# A minibinder against ferredoxin CarAc

The target is ferredoxin CarAc, an electron-carrier protein from Pseudomonadota.

Target sequence: MTIIQRSVWVNLMAERTALCQASSLEVGAMARFEVAGEDPLLLINDGGEFRLIDDDCTHAIASLSEGRLEGGVIFCPLHGGSFDIRTGKARSLPCKQTLRTHKVSVKDGVVYYEG

The site combines strand residues, including target Thr17–Gln21 and Ala29–Val35, with short helices and loops around Ser24 and Glu66. The binder is a 64-residue protein that presents mainly its second strand and first helix.

Starting binder sequence: MIDEVYIRIIRPDGRTLTIRMRSRRSPESLDRFVASTIEFARARGDRVYVERGRRDRRRYLELQ

Every structure and outcome here is computed, and none is measured. Each round alters the template, meaning the best design so far, and is judged against it.

## Round 1

The interaction made by the Ile19→Val variant is predicted to lose much of the template's strength. On the binder's second strand, Ile19 packs against target Phe33; with valine, no reliable bound arrangement emerges. Valine is only one carbon smaller, suggesting that this hydrophobic contact depends on a close fit.

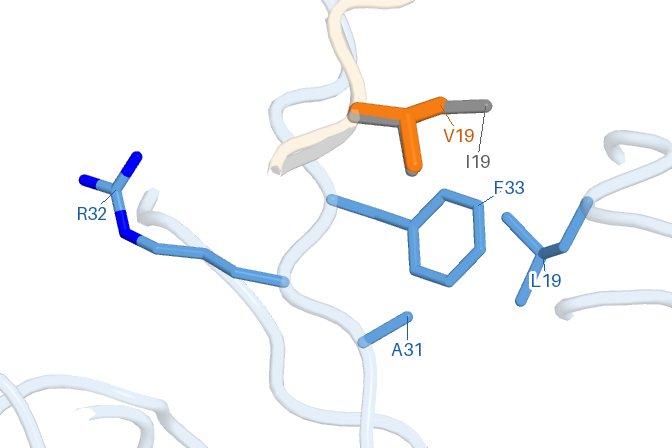
Ile19→Val beside target Leu19, Ala31, Arg32 and Phe33, with the old side chain gray, the new one orange and target residues blue. Only one of the repeated predictions is pictured each time, with dashes for its possible hydrogen bonds; the text goes by what most predictions agree on, which may be fewer bonds.

## Round 2

Leu17→Met + Arg24→Lys + Arg25→Val + Phe33→Met is a large predicted regression. In the template, strand residue Leu17 rests on target Leu19, Phe33 and Val35, and helix residue Phe33 on target Cys20, Ser24 and Leu25. In the binder's loop, Arg24 hydrogen-bonds to the target backbone at Ser65 and Gly67, while Arg25 only grazes the surface. The variant has no dependable placement. Flexible methionines may fill the hydrophobic sites poorly, but no substitution can be singled out.

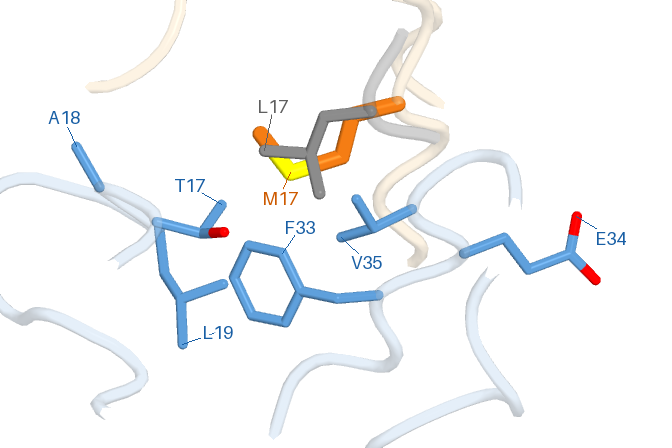
Leu17→Met with target Leu19, Phe33 and Val35.

## Round 3

When Arg20→Asp is applied, binding is expected to weaken sharply. Binder Arg20 pairs backbone to backbone with target Arg32 and packs against it despite their like charges. Aspartate offers the opposite charge, yet the complex becomes uncertain. Its short side chain and poor suitability for strands probably outweigh any attraction.

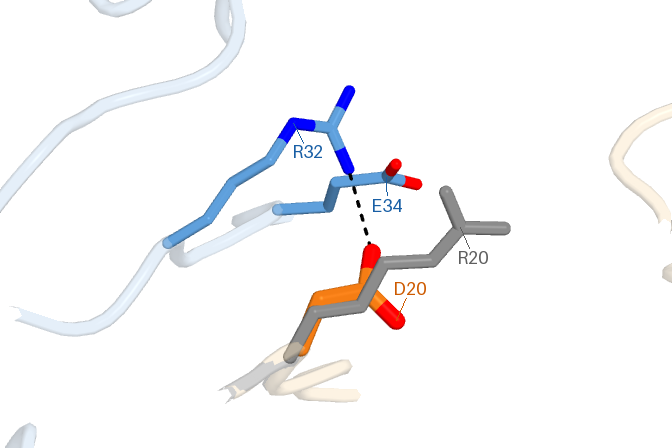
Arg20→Asp with target Arg32 and Glu34.

## Round 4

The Arg25→Tyr variant loses predicted strength against the template. The loop arginine brushes target Val27, Gly28 and Ala29, and tyrosine is equally peripheral, near target Glu26 and Gly28. These faint contacts do not explain the loss.

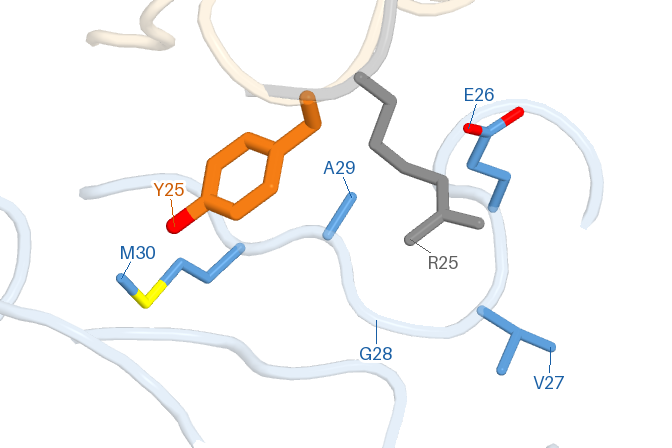
Arg25→Tyr beside target Glu26 through Met30.

## Round 5

Thr37→Gln is a predicted improvement and enters the template. On the binder's first helix, threonine makes no lasting contact, whereas glutamine hydrogen-bonds to the backbone of target Leu19. The longer side chain apparently brings its amide within reach of a polar group that threonine misses.

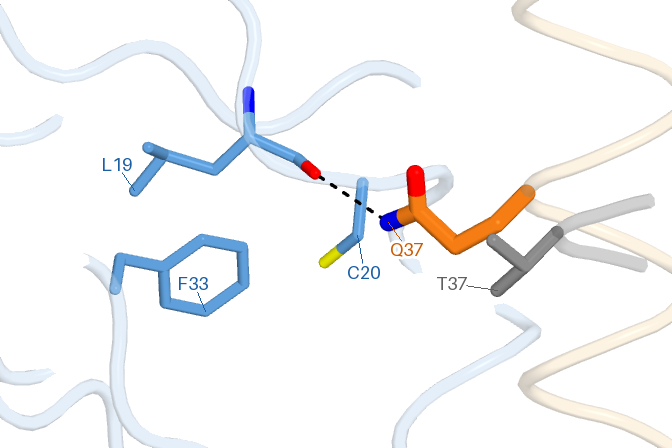
Thr37→Gln with target Leu19, Cys20 and Phe33.

## Round 6

With Met21→Arg, predicted binding persists essentially unchanged, and the template stays. Arginine preserves this strand position's packing on target Leu25 and Ala31, adding a salt bridge to target Glu26 and a hydrogen bond to the target's Ser24 backbone. However, the binder shifts, and its Arg24 leaves target Met30, Ser65 and Gly67. Gains and losses may cancel.

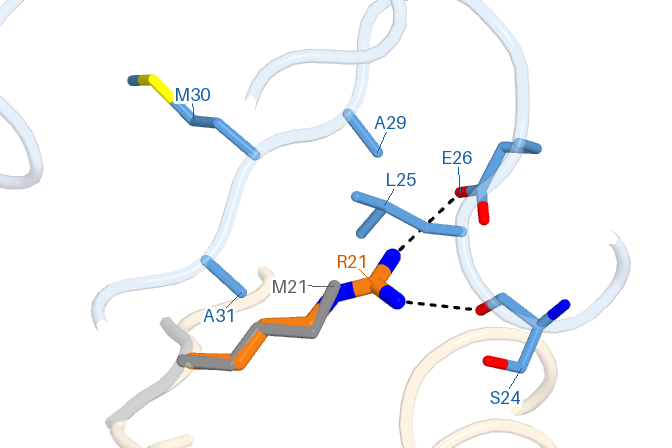
Met21→Arg with target Ser24, Leu25, Glu26 and Ala31.

## Round 7

The Arg15→Ser + Thr18→Arg + Gln37→Ile + Tyr49→Phe variant loses a great deal of predicted strength. Binder positions 15 and 49 make no steady contact before or after, and Arg18 retains the backbone pairing with target Glu34. Ile37 packs on target Cys20 but cannot hydrogen-bond to target Leu19 as glutamine does. That loss is a plausible contributor, though it is not isolated.

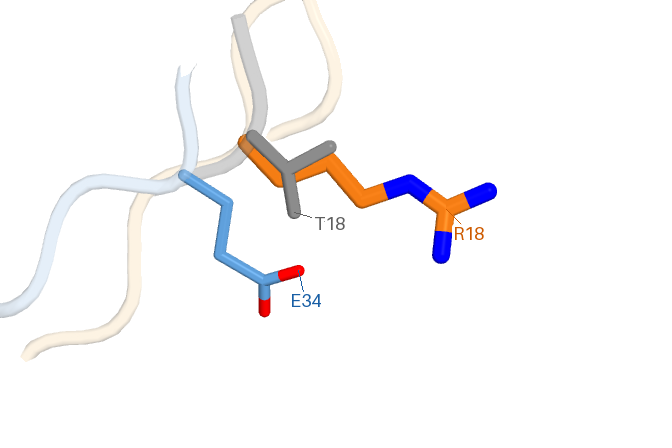
Thr18→Arg with target Glu34.

## Round 8

Asp13→Arg + Arg44→Pro + Glu51→Thr + Arg57→Tyr marks a steep predicted regression. Of these binder residues, only Arg44 touches the target, lightly at Ala18, and none of the replacements makes steady contact. Elsewhere, binder Phe33 leaves target Cys20, while binder Arg15 gains a salt bridge to target Glu38. Proline may distort the first helix, but the cause remains unresolved.

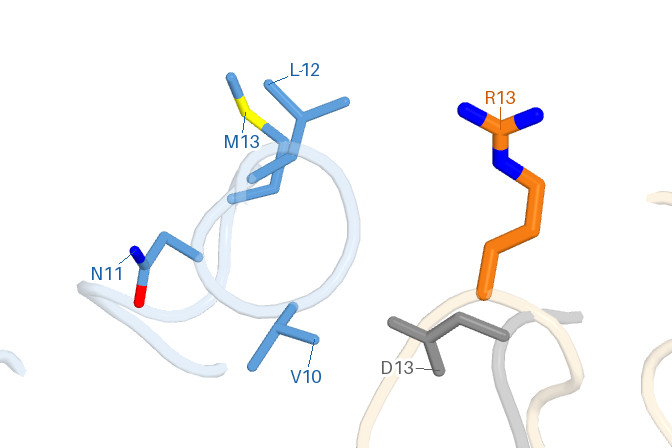
Asp13→Arg with target Val10 through Met13.

## Round 9

Under Asp13→Gly + Phe33→Asp + Arg42→Leu + Val48→Ile, binding should weaken greatly, and the model finds no convincing complex. Only binder Phe33 among these residues engages the target in the template. Putting a small charged group in place of a ring against target Cys20 and Leu25 is the likeliest cause, although the other substitutions could affect the fold.

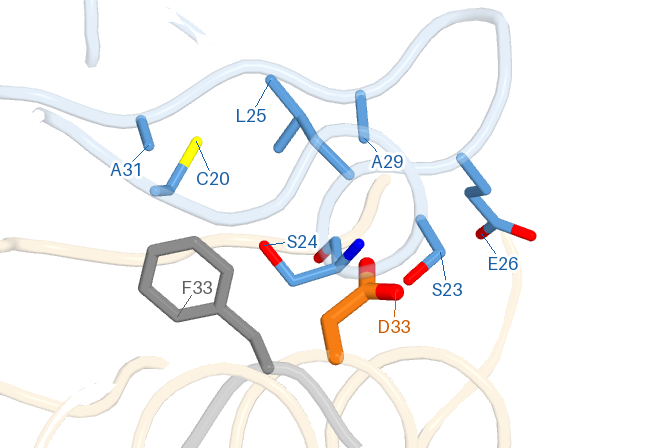
Phe33→Asp with target Cys20, Ser24 and Leu25.

## Round 10

The Thr18→Arg variant keeps the template's predicted strength and is not adopted. Both residues pair with target Glu34 through the backbone, which may explain the tolerance; arginine's added packing on that glutamate brings no net benefit. This substitution alone is therefore unlikely to account for round 7.

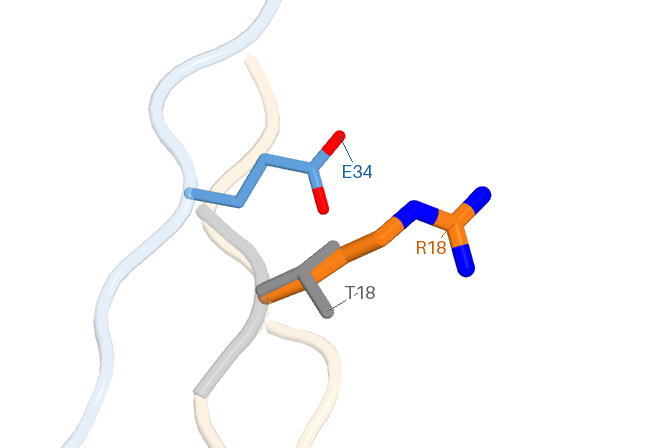
Thr18→Arg alongside target Glu34.

## Round 11

Glu39→Met + Arg44→Val + Val50→Tyr + Glu51→Arg is a major predicted regression. On the helix, position 39 loses its light touch on target Gln21, and position 44 grazes target Arg6 instead of Ala18. Binder positions 50 and 51, on the third strand, remain out of contact. The binder shifts, pulling its Leu17 off target Thr17 and Leu19, so the damage may be indirect.

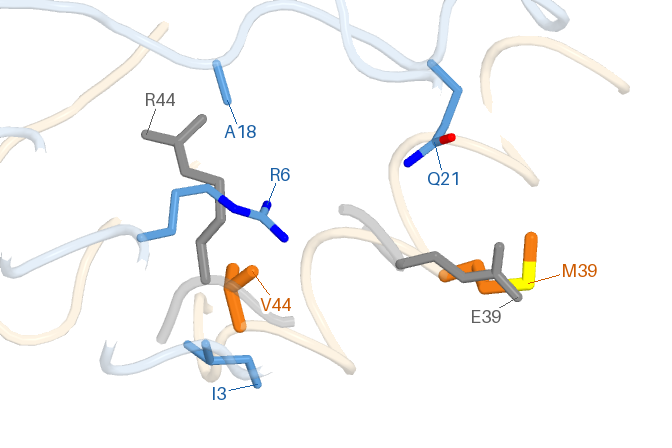
Arg44→Val and Glu39→Met with target Arg6, Ala18 and Gln21.

## Round 12

When Phe33→Leu + Phe40→His + Arg42→Val + Arg44→Glu is applied, predicted binding weakens drastically, leaving no trustworthy placement. All lie on the first helix. In the template, Phe33 covers target Cys20 and Leu25, and Phe40 covers target Ala18, Gln21 and Val110; the arginines contribute little or no contact. Shrinking one hydrophobic residue while making the other polar may undermine the helix's grip, though their shares are unknown.

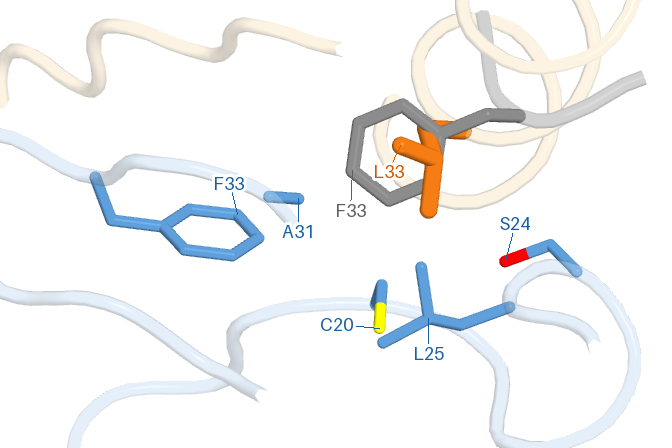
Phe33→Leu with target Cys20, Ser24, Leu25 and Ala31.

## Round 13

The Arg24→Glu variant holds about the same predicted strength, so the template stands. The loop gives up its packing on target Met30 and its hydrogen bonds to target Ser65 and Gly67, and binder Arg22 loses a salt bridge to target Glu66. These contacts appear dispensable, perhaps because water competes well for exposed polar groups.

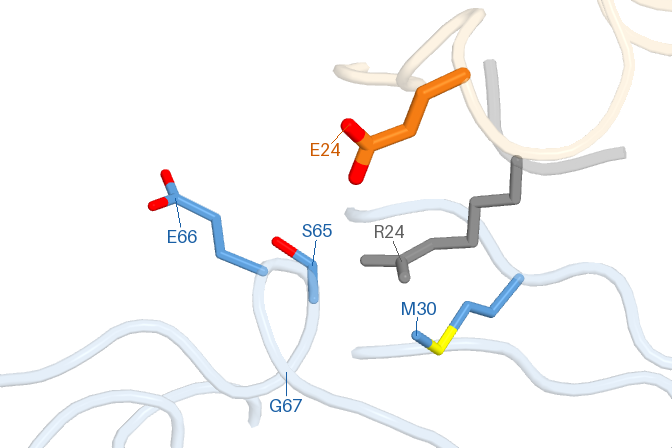
Arg24→Glu with target Met30, Ser65, Glu66 and Gly67.

## Round 14

Thr18→Arg + Pro27→Leu + Ser36→Gly + Phe40→Leu is a predicted improvement, and all are carried forward. Binder Arg18 keeps the strand pairing, and position 27 remains out of contact. On the helix, Gly36 gives up serine's hydrogen bonding to target Gln21, while Leu40 keeps target Val110 and exchanges target Ala18 and Gln21 for Cys20. Binder Phe33 gains packing on target Ala31 and loses it on Ser24. Smaller side chains may seat the helix better, but no single substitution can be credited.

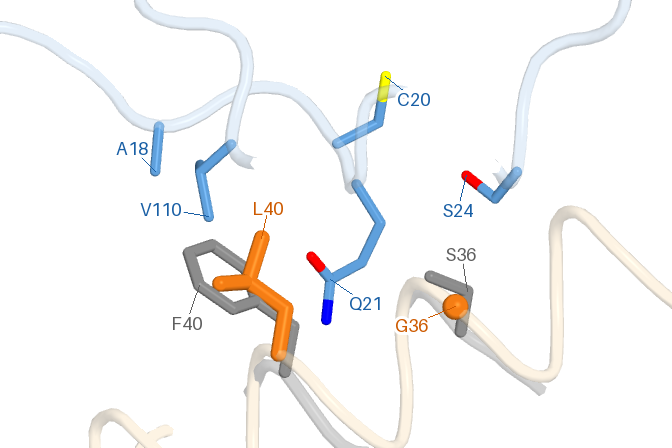
Phe40→Leu and Ser36→Gly with target Ala18, Cys20, Gln21, Ser24 and Val110.

## Round 15

With Thr16→Val + Arg20→Glu + Arg55→Glu + Tyr60→Phe, binding is expected to stay level, and the template is retained. Binder position 16 remains marginal, and 55 and 60 make no steady contact. Glu20 keeps the backbone pairing and packing with target Arg32 and adds a salt bridge to it. It also sits near the like-charged target Glu34 and loses arginine's links to target Ser63, Ser65 and Glu66. Although the background differs from round 3, length or strand preference seems to matter more here than charge.

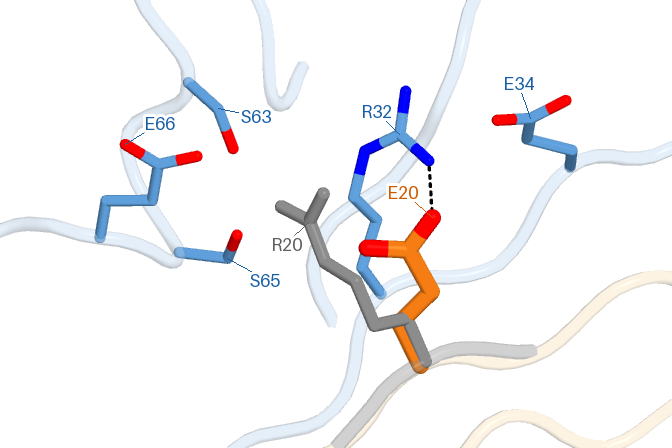
Arg20→Glu with target Arg32, Glu34, Ser63, Ser65 and Glu66.

## Round 16

The Arg15→Phe + Arg25→Tyr + Arg32→Lys + Phe33→His variant loses predicted strength. Binder positions 15 and 25 trade salt bridges with target Glu15 and Glu26 for packing, while Lys32 keeps its bridge to target Glu26. His33 stays on target Cys20 and hydrogen-bonds to target Ser24, but leaves target Leu25 and Ala31. Lost hydrophobic contact and charge pairing may both contribute; Arg25→Tyr is also unfavorable alone in round 4.

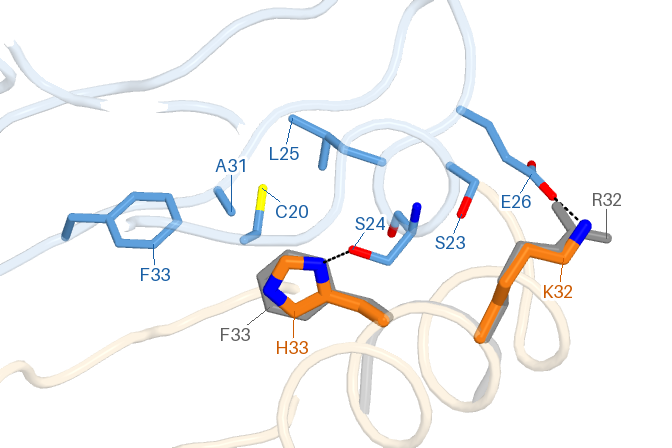
Phe33→His and Arg32→Lys with target Cys20, Ser24, Leu25, Glu26 and Ala31.

## Round 17

Arg11→His + Ile19→Leu + Arg32→Thr + Tyr60→Phe is a predicted regression. Binder position 11 loses a faint touch on target Glu15, and position 60 stays out of contact. Leu19 of the binder still meets target Phe33, though with a different shape. Thr32 packs on target Ser24 but cannot form arginine's salt bridge to target Glu26. Either of these last changes could explain the decline.

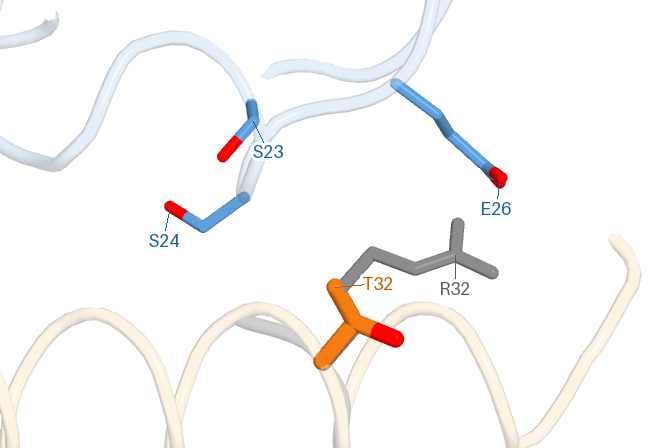
Arg32→Thr with target Ser23, Ser24 and Glu26.

## What the target wants

The best design comes from round 14 and carries Thr18→Arg + Pro27→Leu + Ser36→Gly + Thr37→Gln + Phe40→Leu. Its interface is modelled with confidence, and its predicted binding is far better than the starting design's.

Final binder sequence: MIDEVYIRIIRPDGRTLRIRMRSRRSLESLDRFVAGQIELARARGDRVYVERGRRDRRRYLELQ

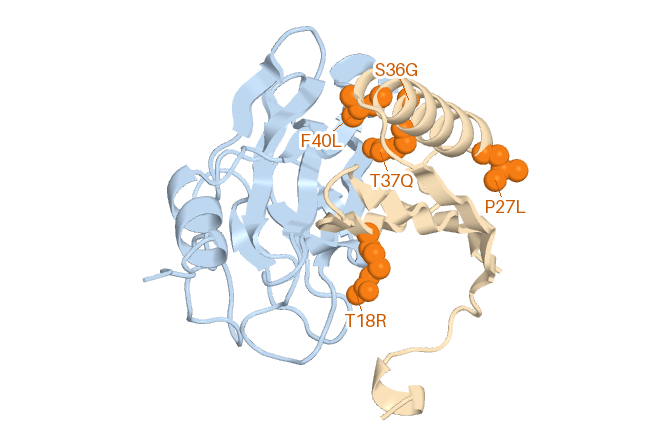
The final complex, with the target pale blue, the binder pale orange and side chains that differ from the start as orange spheres.

The predictions favor a binder strand whose positions 18 and 20 pair with the target backbone at Glu34 and Arg32. Position 18 accepts threonine or arginine, and position 20 appears to need a long side chain of either charge. Alternating with them, binder Leu17, Ile19 and Met21 cover the hydrophobic surface around target Phe33, Val35, Leu25 and Ala31. Isoleucine is preferred at 19, while arginine can stand in at 21.

On the helix, the clearest predicted gain is glutamine at 37, reaching the backbone of target Leu19. The favored design also has phenylalanine at 33, leucine at 40 against target Cys20 and Val110, glycine at 36, and a positive residue at 32 facing target Glu26, though evidence for these comes only from combined substitutions. The contacts of binder Arg24 appear optional.

The predictions argue against valine at binder position 19, aspartate at 20 and tyrosine at 25. Less directly, they discourage replacing binder Phe33, putting proline within the helix, or changing several outlying residues at once.